The starting design was a 63-residue minibinder that lay with its first strand along a strand of its target, a DUF4376 domain-containing protein, and its helix against a neighbouring helical patch.

Target sequence: MLINICYHPITFAVQGWSTTPFGENNVEIEVSEDHEILRDPFQYKYIDGQLMLDAEFALNRAKKLKDRELNEACQQAILDGFDYTINGVSYHFSFDTEAQLNFQGAERVFSRNLVESIDWTVKNNSTGEYERIPITETIMDELSVIILNHKSDNVSRYRDILYKQLESATTVEEVNAIRWNSAEEPVETTETP

Starting binder: SKYGFDIATYPDPEIGLIVVRIIVYKKSNPSDYNEYKYFYESPEQLDEAYQVILDAKEEVAKQ

Predicted starting complex, target first:
Amino acid sequence: MLINICYHPITFAVQGWSTTPFGENNVEIEVSEDHEILRDPFQYKYIDGQLMLDAEFALNRAKKLKDRELNEACQQAILDGFDYTINGVSYHFSFDTEAQLNFQGAERVFSRNLVESIDWTVKNNSTGEYERIPITETIMDELSVIILNHKSDNVSRYRDILYKQLESATTVEEVNAIRWNSAEEPVETTETP
Amino acid sequence: SKYGFDIATYPDPEIGLIVVRIIVYKKSNPSDYNEYKYFYESPEQLDEAYQVILDAKEEVAKQ
Repeated sequence: MLINICYHPITFAVQGWSTTPFGENNVEIEVSEDHEILRDPFQYKYIDGQLMLDAEFALNRAKKLKDRELNEACQQAILDGFDYTINGVSYHFSFDTEAQLNFQGAERVFSRNLVESIDWTVKNNSTGEYERIPITETIMDELSVIILNHKSDNVSRYRDILYKQLESATTVEEVNAIRWNSAEEPVETTETP
Repeated sequence: SKYGFDIATYPDPEIGLIVVRIIVYKKSNPSDYNEYKYFYESPEQLDEAYQVILDAKEEVAKQ
């Protein structure tokens, strides 16, 4: 079929297709009726009278999708909570949005010297059972440092390690290799519909 | 078929969107036409945009 494309005069990036002429920087080309340009014209450049697949476009799309994946994984790791040991017992503390607000409220109450302790629901990591334990101001001060480190460590893993790897990737394979669990080889990400 | 198509996919910089324009016209009288415009925010929606083109061709083929 005959179509018209327009292309950027400096980058040669295809900026669209039409069955009718566009205007400036318009060329008429013949393509098959099932050509990928009809679905996604933006993946092409028009150079020396030929359509060229733009590997840079494919790389940039893969980078955007991976960045979203890594950002979401970072937020989920923060929300999954953290561990803290009290009197030789390892506990898991929730850190979902509600738990974060409860920590802020507790810190305010302690700073005002209104209570000696607050009962807190935590998971005992040895038994898997939920327990109500007393949290004192001293324990809350320690938890506040642990919370800061929990958030900071996850943000640093995203911003300072994985995002840096993502920025320096030059192929779609390299992008797909980057995972939240950066200590392992990449899992293939070709599970699409 | 007694219908023709004028189809385009292009960015519109004034609105910051990707446009799919479909014109369906009578071959016997091209001034008798309908124009359909669909708007997309990003290239990630291009499979959906292309499906609109396929659906329009199929719908006209029933007539």

The structures and all effects on binding described here were computed by a predictive model, and none was measured at the bench.

Binder I7 and T9 paired with target T19 and W17 through backbone hydrogen bonds, as strands do in a sheet. Along this strand, binder D6 met target T19 and T20, binder A8 rested on target S18, and binder Y10 on target F22. Binder P11, I18 and L46 gathered around target F42. From the binder's helix, D47 formed a salt bridge with target R39, and Y50 leaned on target L38 and R39. Each variant was compared with the baseline, the best design up to that point.

The mutation A8E, in the binder's first strand, ranked worse and was dropped. Alanine had fitted against target S18. Glutamate is longer and charged, but the variant could not be placed reliably on the target, so its contacts offered no explanation.

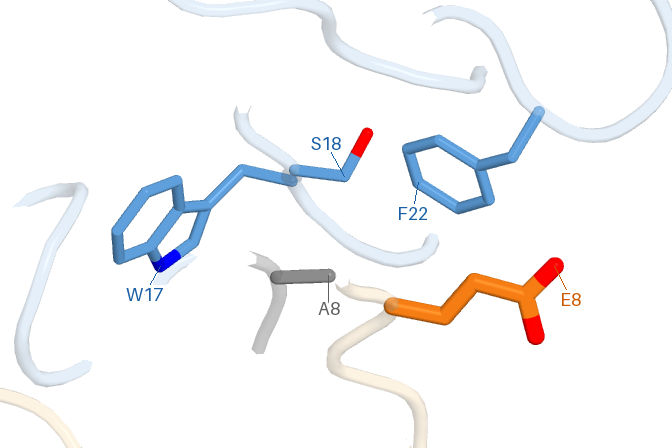
A8E near target W17, S18 and F22, with the old side chain in gray, the new one in orange and target residues in blue. Dashes in these pictures mark polar contacts in a single prediction; the description keeps to bonds found in a majority of the models.

T9L and P43T together ranked far better and became the baseline. Leucine kept the backbone pairing with target W17 and the packing against W17 and P41, and also reached target F42. In a binder loop, T43 met target F42 and made a backbone hydrogen bond to target R61, which proline had only grazed. Binder Y10 and I18 lost their packing on target F22 and F42, respectively. Leucine plausibly suited these nonpolar rings better than threonine, but either mutation could have supplied the gain.

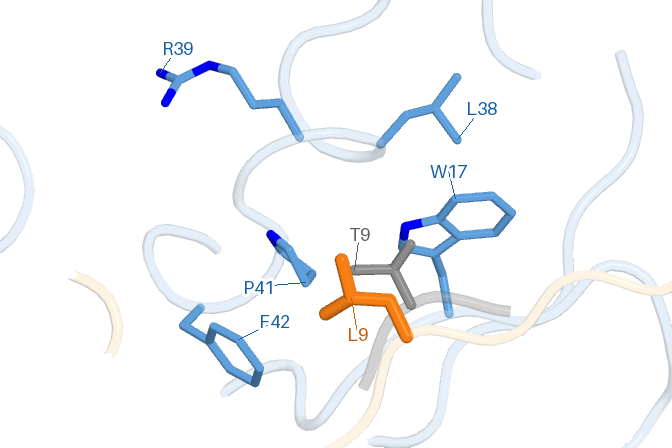
T9L among target W17, L38, R39, P41 and F42.

A variant combining F5P with L9I ranked worse. Binder position 5 stayed at the fringe of target T19. Isoleucine 9 held on to target W17 and F42 but lost P41, while binder I18 returned to target F42. Proline tends to distort strands, and isoleucine branches closer to the backbone than leucine, so either might have been responsible.

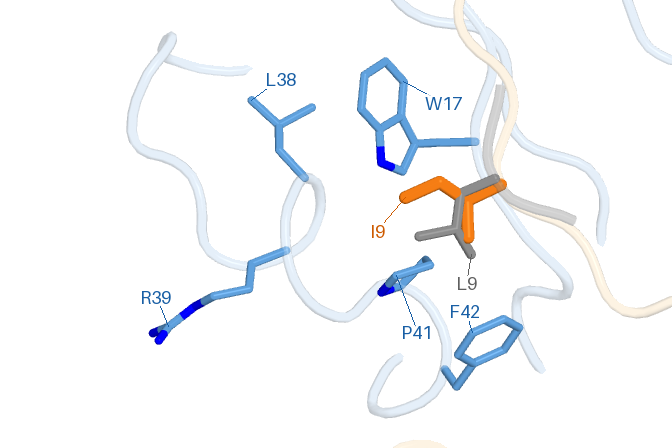
L9I beside target W17, L38, R39, P41 and F42.

F5I ranked better and was carried forward. Like phenylalanine, isoleucine only brushed target T19, but the adjacent binder D6 regained a hydrogen bond to T19. Isoleucine favors strand geometry and may have steadied this stretch, an indirect effect that proline would not have offered.

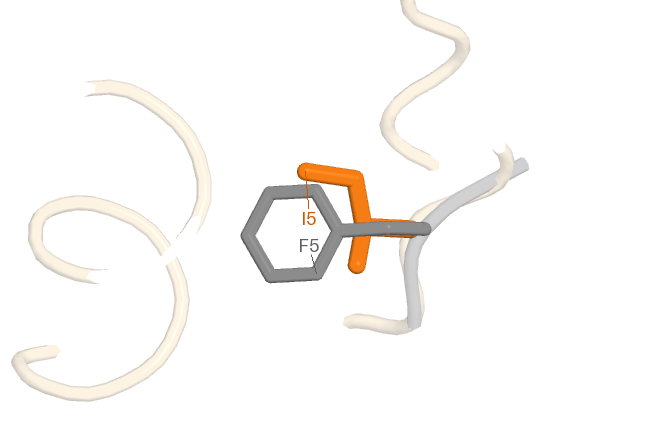
F5I, with no target residue near enough to be drawn.

With A8Q and D47H, the design ranked far worse. Glutamine stayed against target S18 and added a hydrogen bond to it, whereas histidine gave up the salt bridge to target R39 and found no lasting partner. Losing the charge pair was a plausible cost, although a larger residue at binder position 8 may also have hurt.

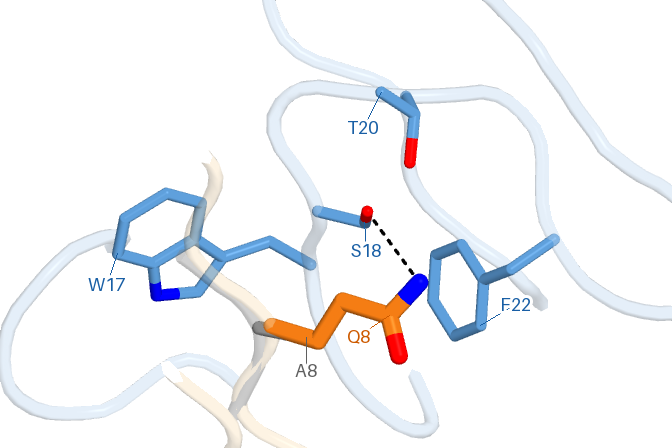
A8Q with target W17, S18, T20 and F22.

The helix mutations L46Q and K57M ranked worse as a pair. Leucine had packed against target D40 and F42, but the polar glutamine only skimmed target R39, D40 and R61. Methionine lost lysine's faint contact with target E33. Elsewhere, binder I18 gained packing on target F42, and a salt bridge between binder E44 and target R68 disappeared.

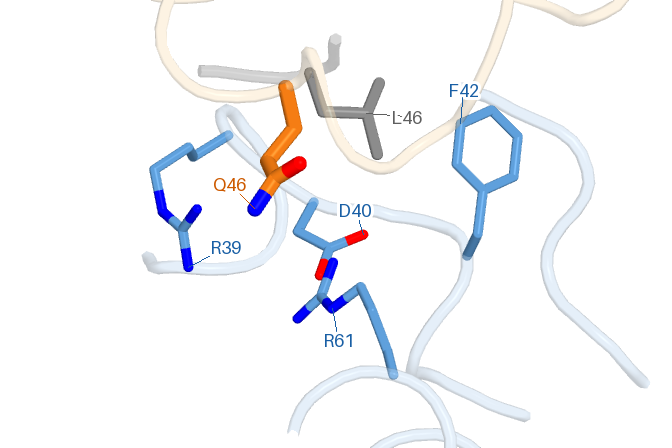
L46Q near target R39, D40, F42 and R61.

K57M alone ranked about the same and was not kept. It exchanged a glancing contact with target E33 for one with target M1. This pointed to L46Q as the likely source of the preceding loss.

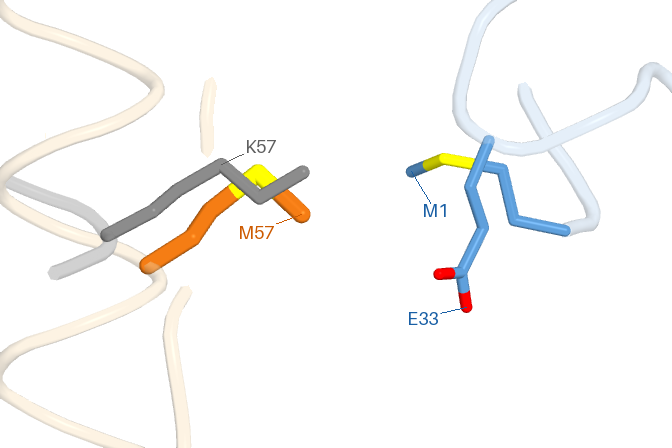
K57M with target M1 and E33.

P11F with I53Q ranked better, giving a new baseline. Proline has no backbone NH to donate, and replacing it with phenylalanine extended the strand pairing to target Q15 while preserving contact with target F42. In the binder's helix, I53 had hardly reached target W17, but glutamine hydrogen-bonded to the backbone of target L38. Binder I18 also gained packing on target F42 as binder L9 lost it. Both new bonds looked useful, though their contributions were not separated.

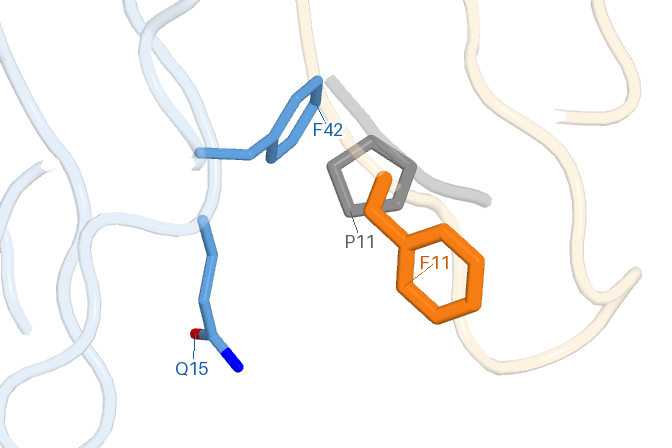
P11F beside target Q15 and F42.

Combining Y10S and T43V gave a variant that ranked far worse. Tyrosine had lightly touched target Q15, G16, F22 and F42, and serine settled against F22. Valine packed against target R61, where threonine had only grazed target F42. Binder E44 gained contact with target K64, but binder Q53 lost its bond to target L38. That loss may have mattered, as may serine's weaker preference for strands, but the contacts did not clearly explain so large a drop.

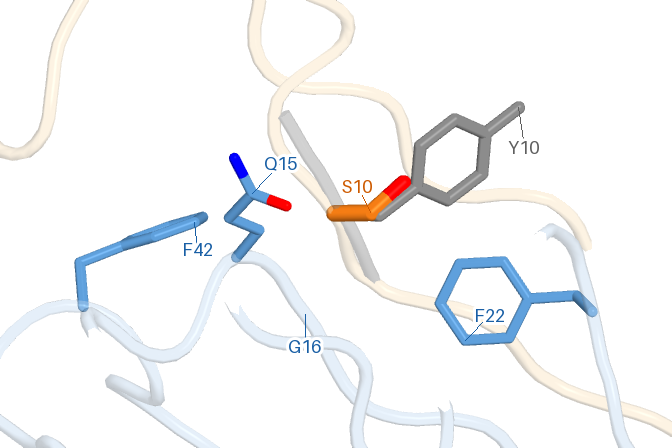
Y10S near target Q15, G16, F22 and F42, with the old binder laid onto the new pose.

D6F and L9Y, made together, ranked far worse. Phenylalanine lost aspartate's hydrogen bond to target T19 and its packing on T20. Tyrosine kept leucine's contacts, added target R39 and F42, and hydrogen-bonded to the R39 backbone. Although binder T43 also gained target F42, binder A8, F11 and Q53 lost their holds on target S18, F42 and L38, respectively. The bulky tyrosine may have won local contacts by displacing the rest of the interface, but D6F could equally have done the harm.

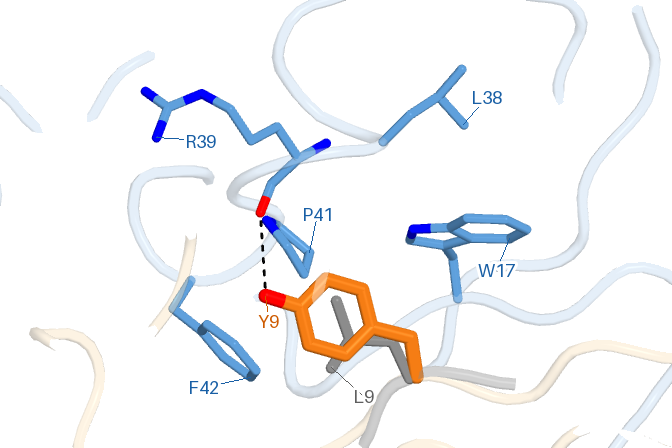
L9Y among target W17, L38, R39, P41 and F42, with the old binder superimposed on the new pose.

The variant carrying I7T and A8G ranked worse. Threonine preserved the backbone bonds to target S18 and T19 but lost isoleucine's packing on target W17, and glycine scarcely reached S18. Binder Y10 gained contact with target G16, while binder D47 and Q53 lost their bonds to target R39 and L38. Removing nonpolar surface from the strand may have loosened the seating of the helix too.

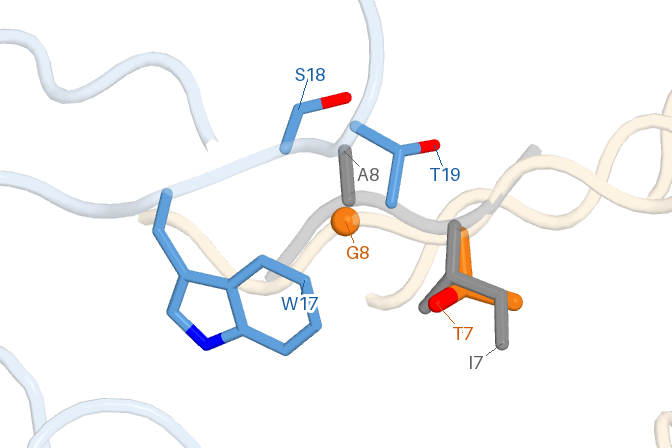
I7T and A8G beside target W17, S18 and T19, with the old binder laid onto the new pose.

A8L ranked worse than the baseline. Leucine kept contact with target S18 and reached target F22, but binder D6 came away from target T20. Together with the glutamate and glutamine variants, this suggested that a long side chain was hard to accommodate here, whatever its polarity.

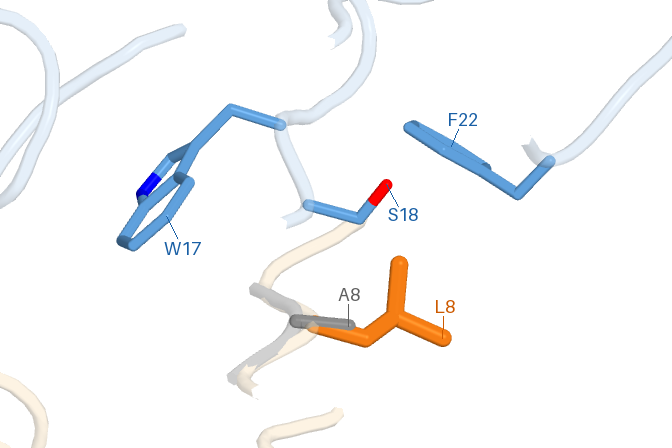
A8L near target W17, S18 and F22, with the old binder overlaid on the new pose.

The single mutation L46E ranked far worse. Leucine's packing on target D40 and F42 was lost, and a negative charge now sat close to that of D40. Glutamate did lie against target R61 and form a salt bridge with it, but this apparently could not repay the repulsion and the missing nonpolar contact.

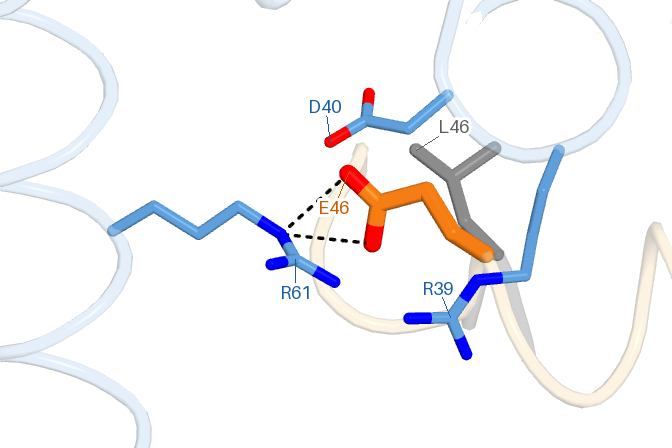
L46E with target R39, D40 and R61, the old binder laid onto the new pose.

F11Y left the ranking essentially unchanged, and phenylalanine stayed. Tyrosine made the same backbone bond to target Q15 and the same contact with target F42, so its hydroxyl seemed to add little.

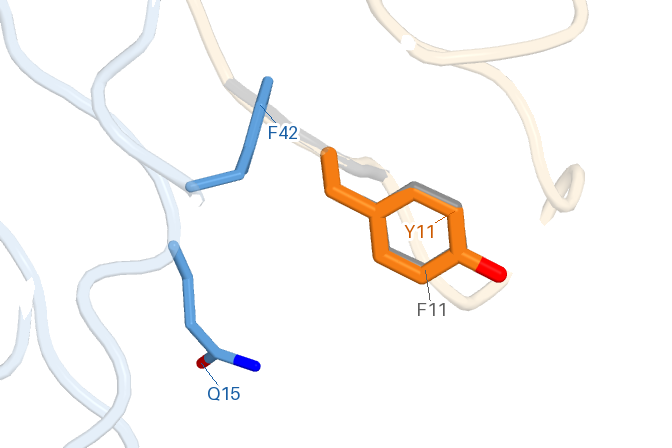
F11Y beside target Q15 and F42.

Y10F ranked about level with the baseline, which kept its tyrosine. Either ring sat loosely by target Q15, G16, F22 and F42, suggesting that the hydroxyl was dispensable.

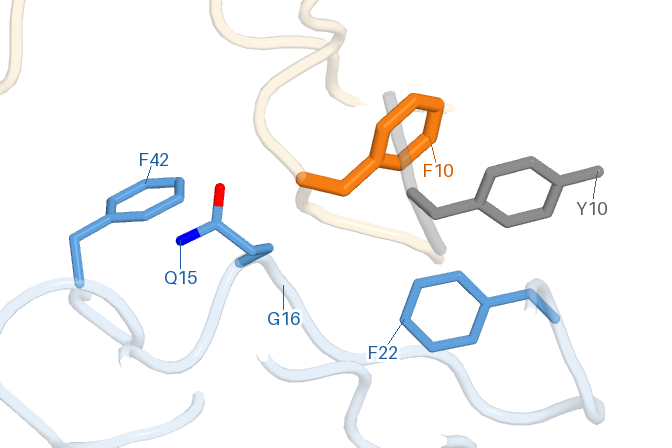
Y10F near target Q15, G16, F22 and F42.

Pairing A8G with Y10Q made the design rank worse. Glutamine packed against target F22, but glycine gave up alanine's close fit on target S18. Binder D47 and Q53 again lost their bonds to target R39 and L38. The same losses in both glycine variants cast suspicion on A8G, although it was never tried alone.

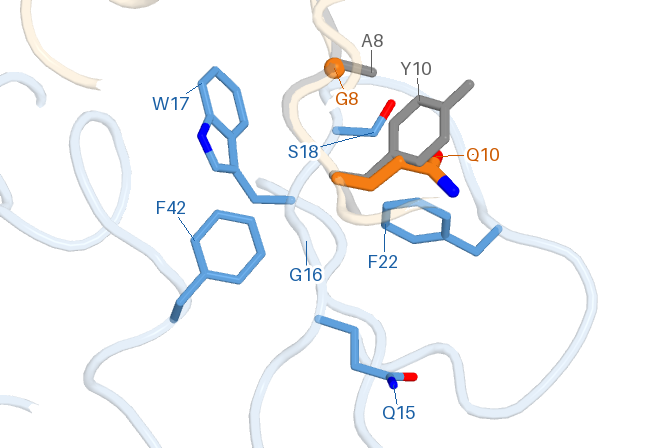
Y10Q and A8G with target Q15, G16, W17, S18, F22 and F42, the old binder laid onto the new pose.

I18V, in the binder's second strand, ranked worse. Valine still touched target F42, and binder T43 gained packing there, so the contacts did not explain the result. Being one carbon smaller, valine may have filled the space less well.

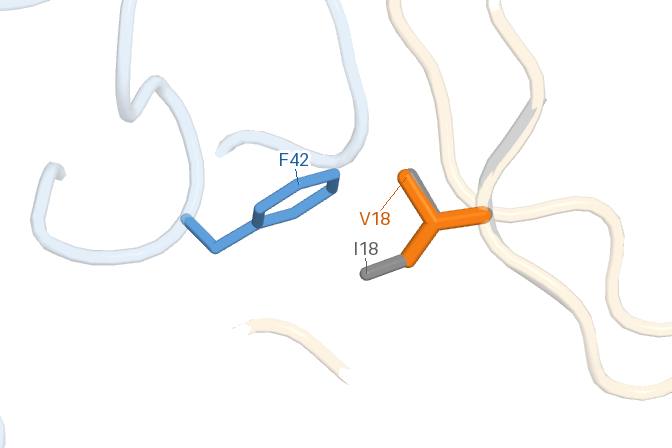
I18V beside target F42, with the old binder superimposed on the new pose.

The best design overall was the baseline established by P11F and I53Q, which also carried F5I, T9L and P43T. It ranked far better than the start, and its interface was predicted with confidence.

Final binder: SKYGIDIALYFDPEIGLIVVRIIVYKKSNPSDYNEYKYFYESTEQLDEAYQVQLDAKEEVAKQ

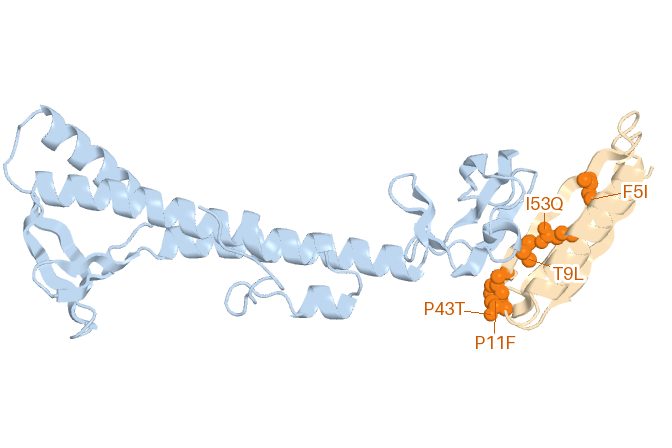
The whole final complex, with the target in pale blue, the binder in pale orange and the side chains that differ from the start as orange spheres.

For this target, the predictions favor a binder strand whose positions 7, 9 and 11 pair through the backbone with target T19, W17 and Q15. The preferred side chains there are isoleucine at 7 against target W17, leucine at 9 against target W17 and P41, and phenylalanine or tyrosine at 11 against target F42. Alanine is favored at binder position 8, opposite target S18. The best design also has isoleucine at 5, aspartate at 6 to bond with target T19, and an aromatic ring at 10.

Beyond the strand, the predictions favor nonpolar cover for target F42 from binder I18 and L46. The binder's helix adds D47 opposite target R39 and Q53 at the backbone of target L38, both supported only by combined mutations, and Y50, which lay on those same target residues and was never varied. The changes to avoid are a long side chain at binder position 8, a polar or especially an acidic one at 46, and trimming 18 to valine. Less certainly, the predictions also count against proline at 5, glycine at 8, a bulky ring at 6 or 9, and a small or flexible polar residue at 10.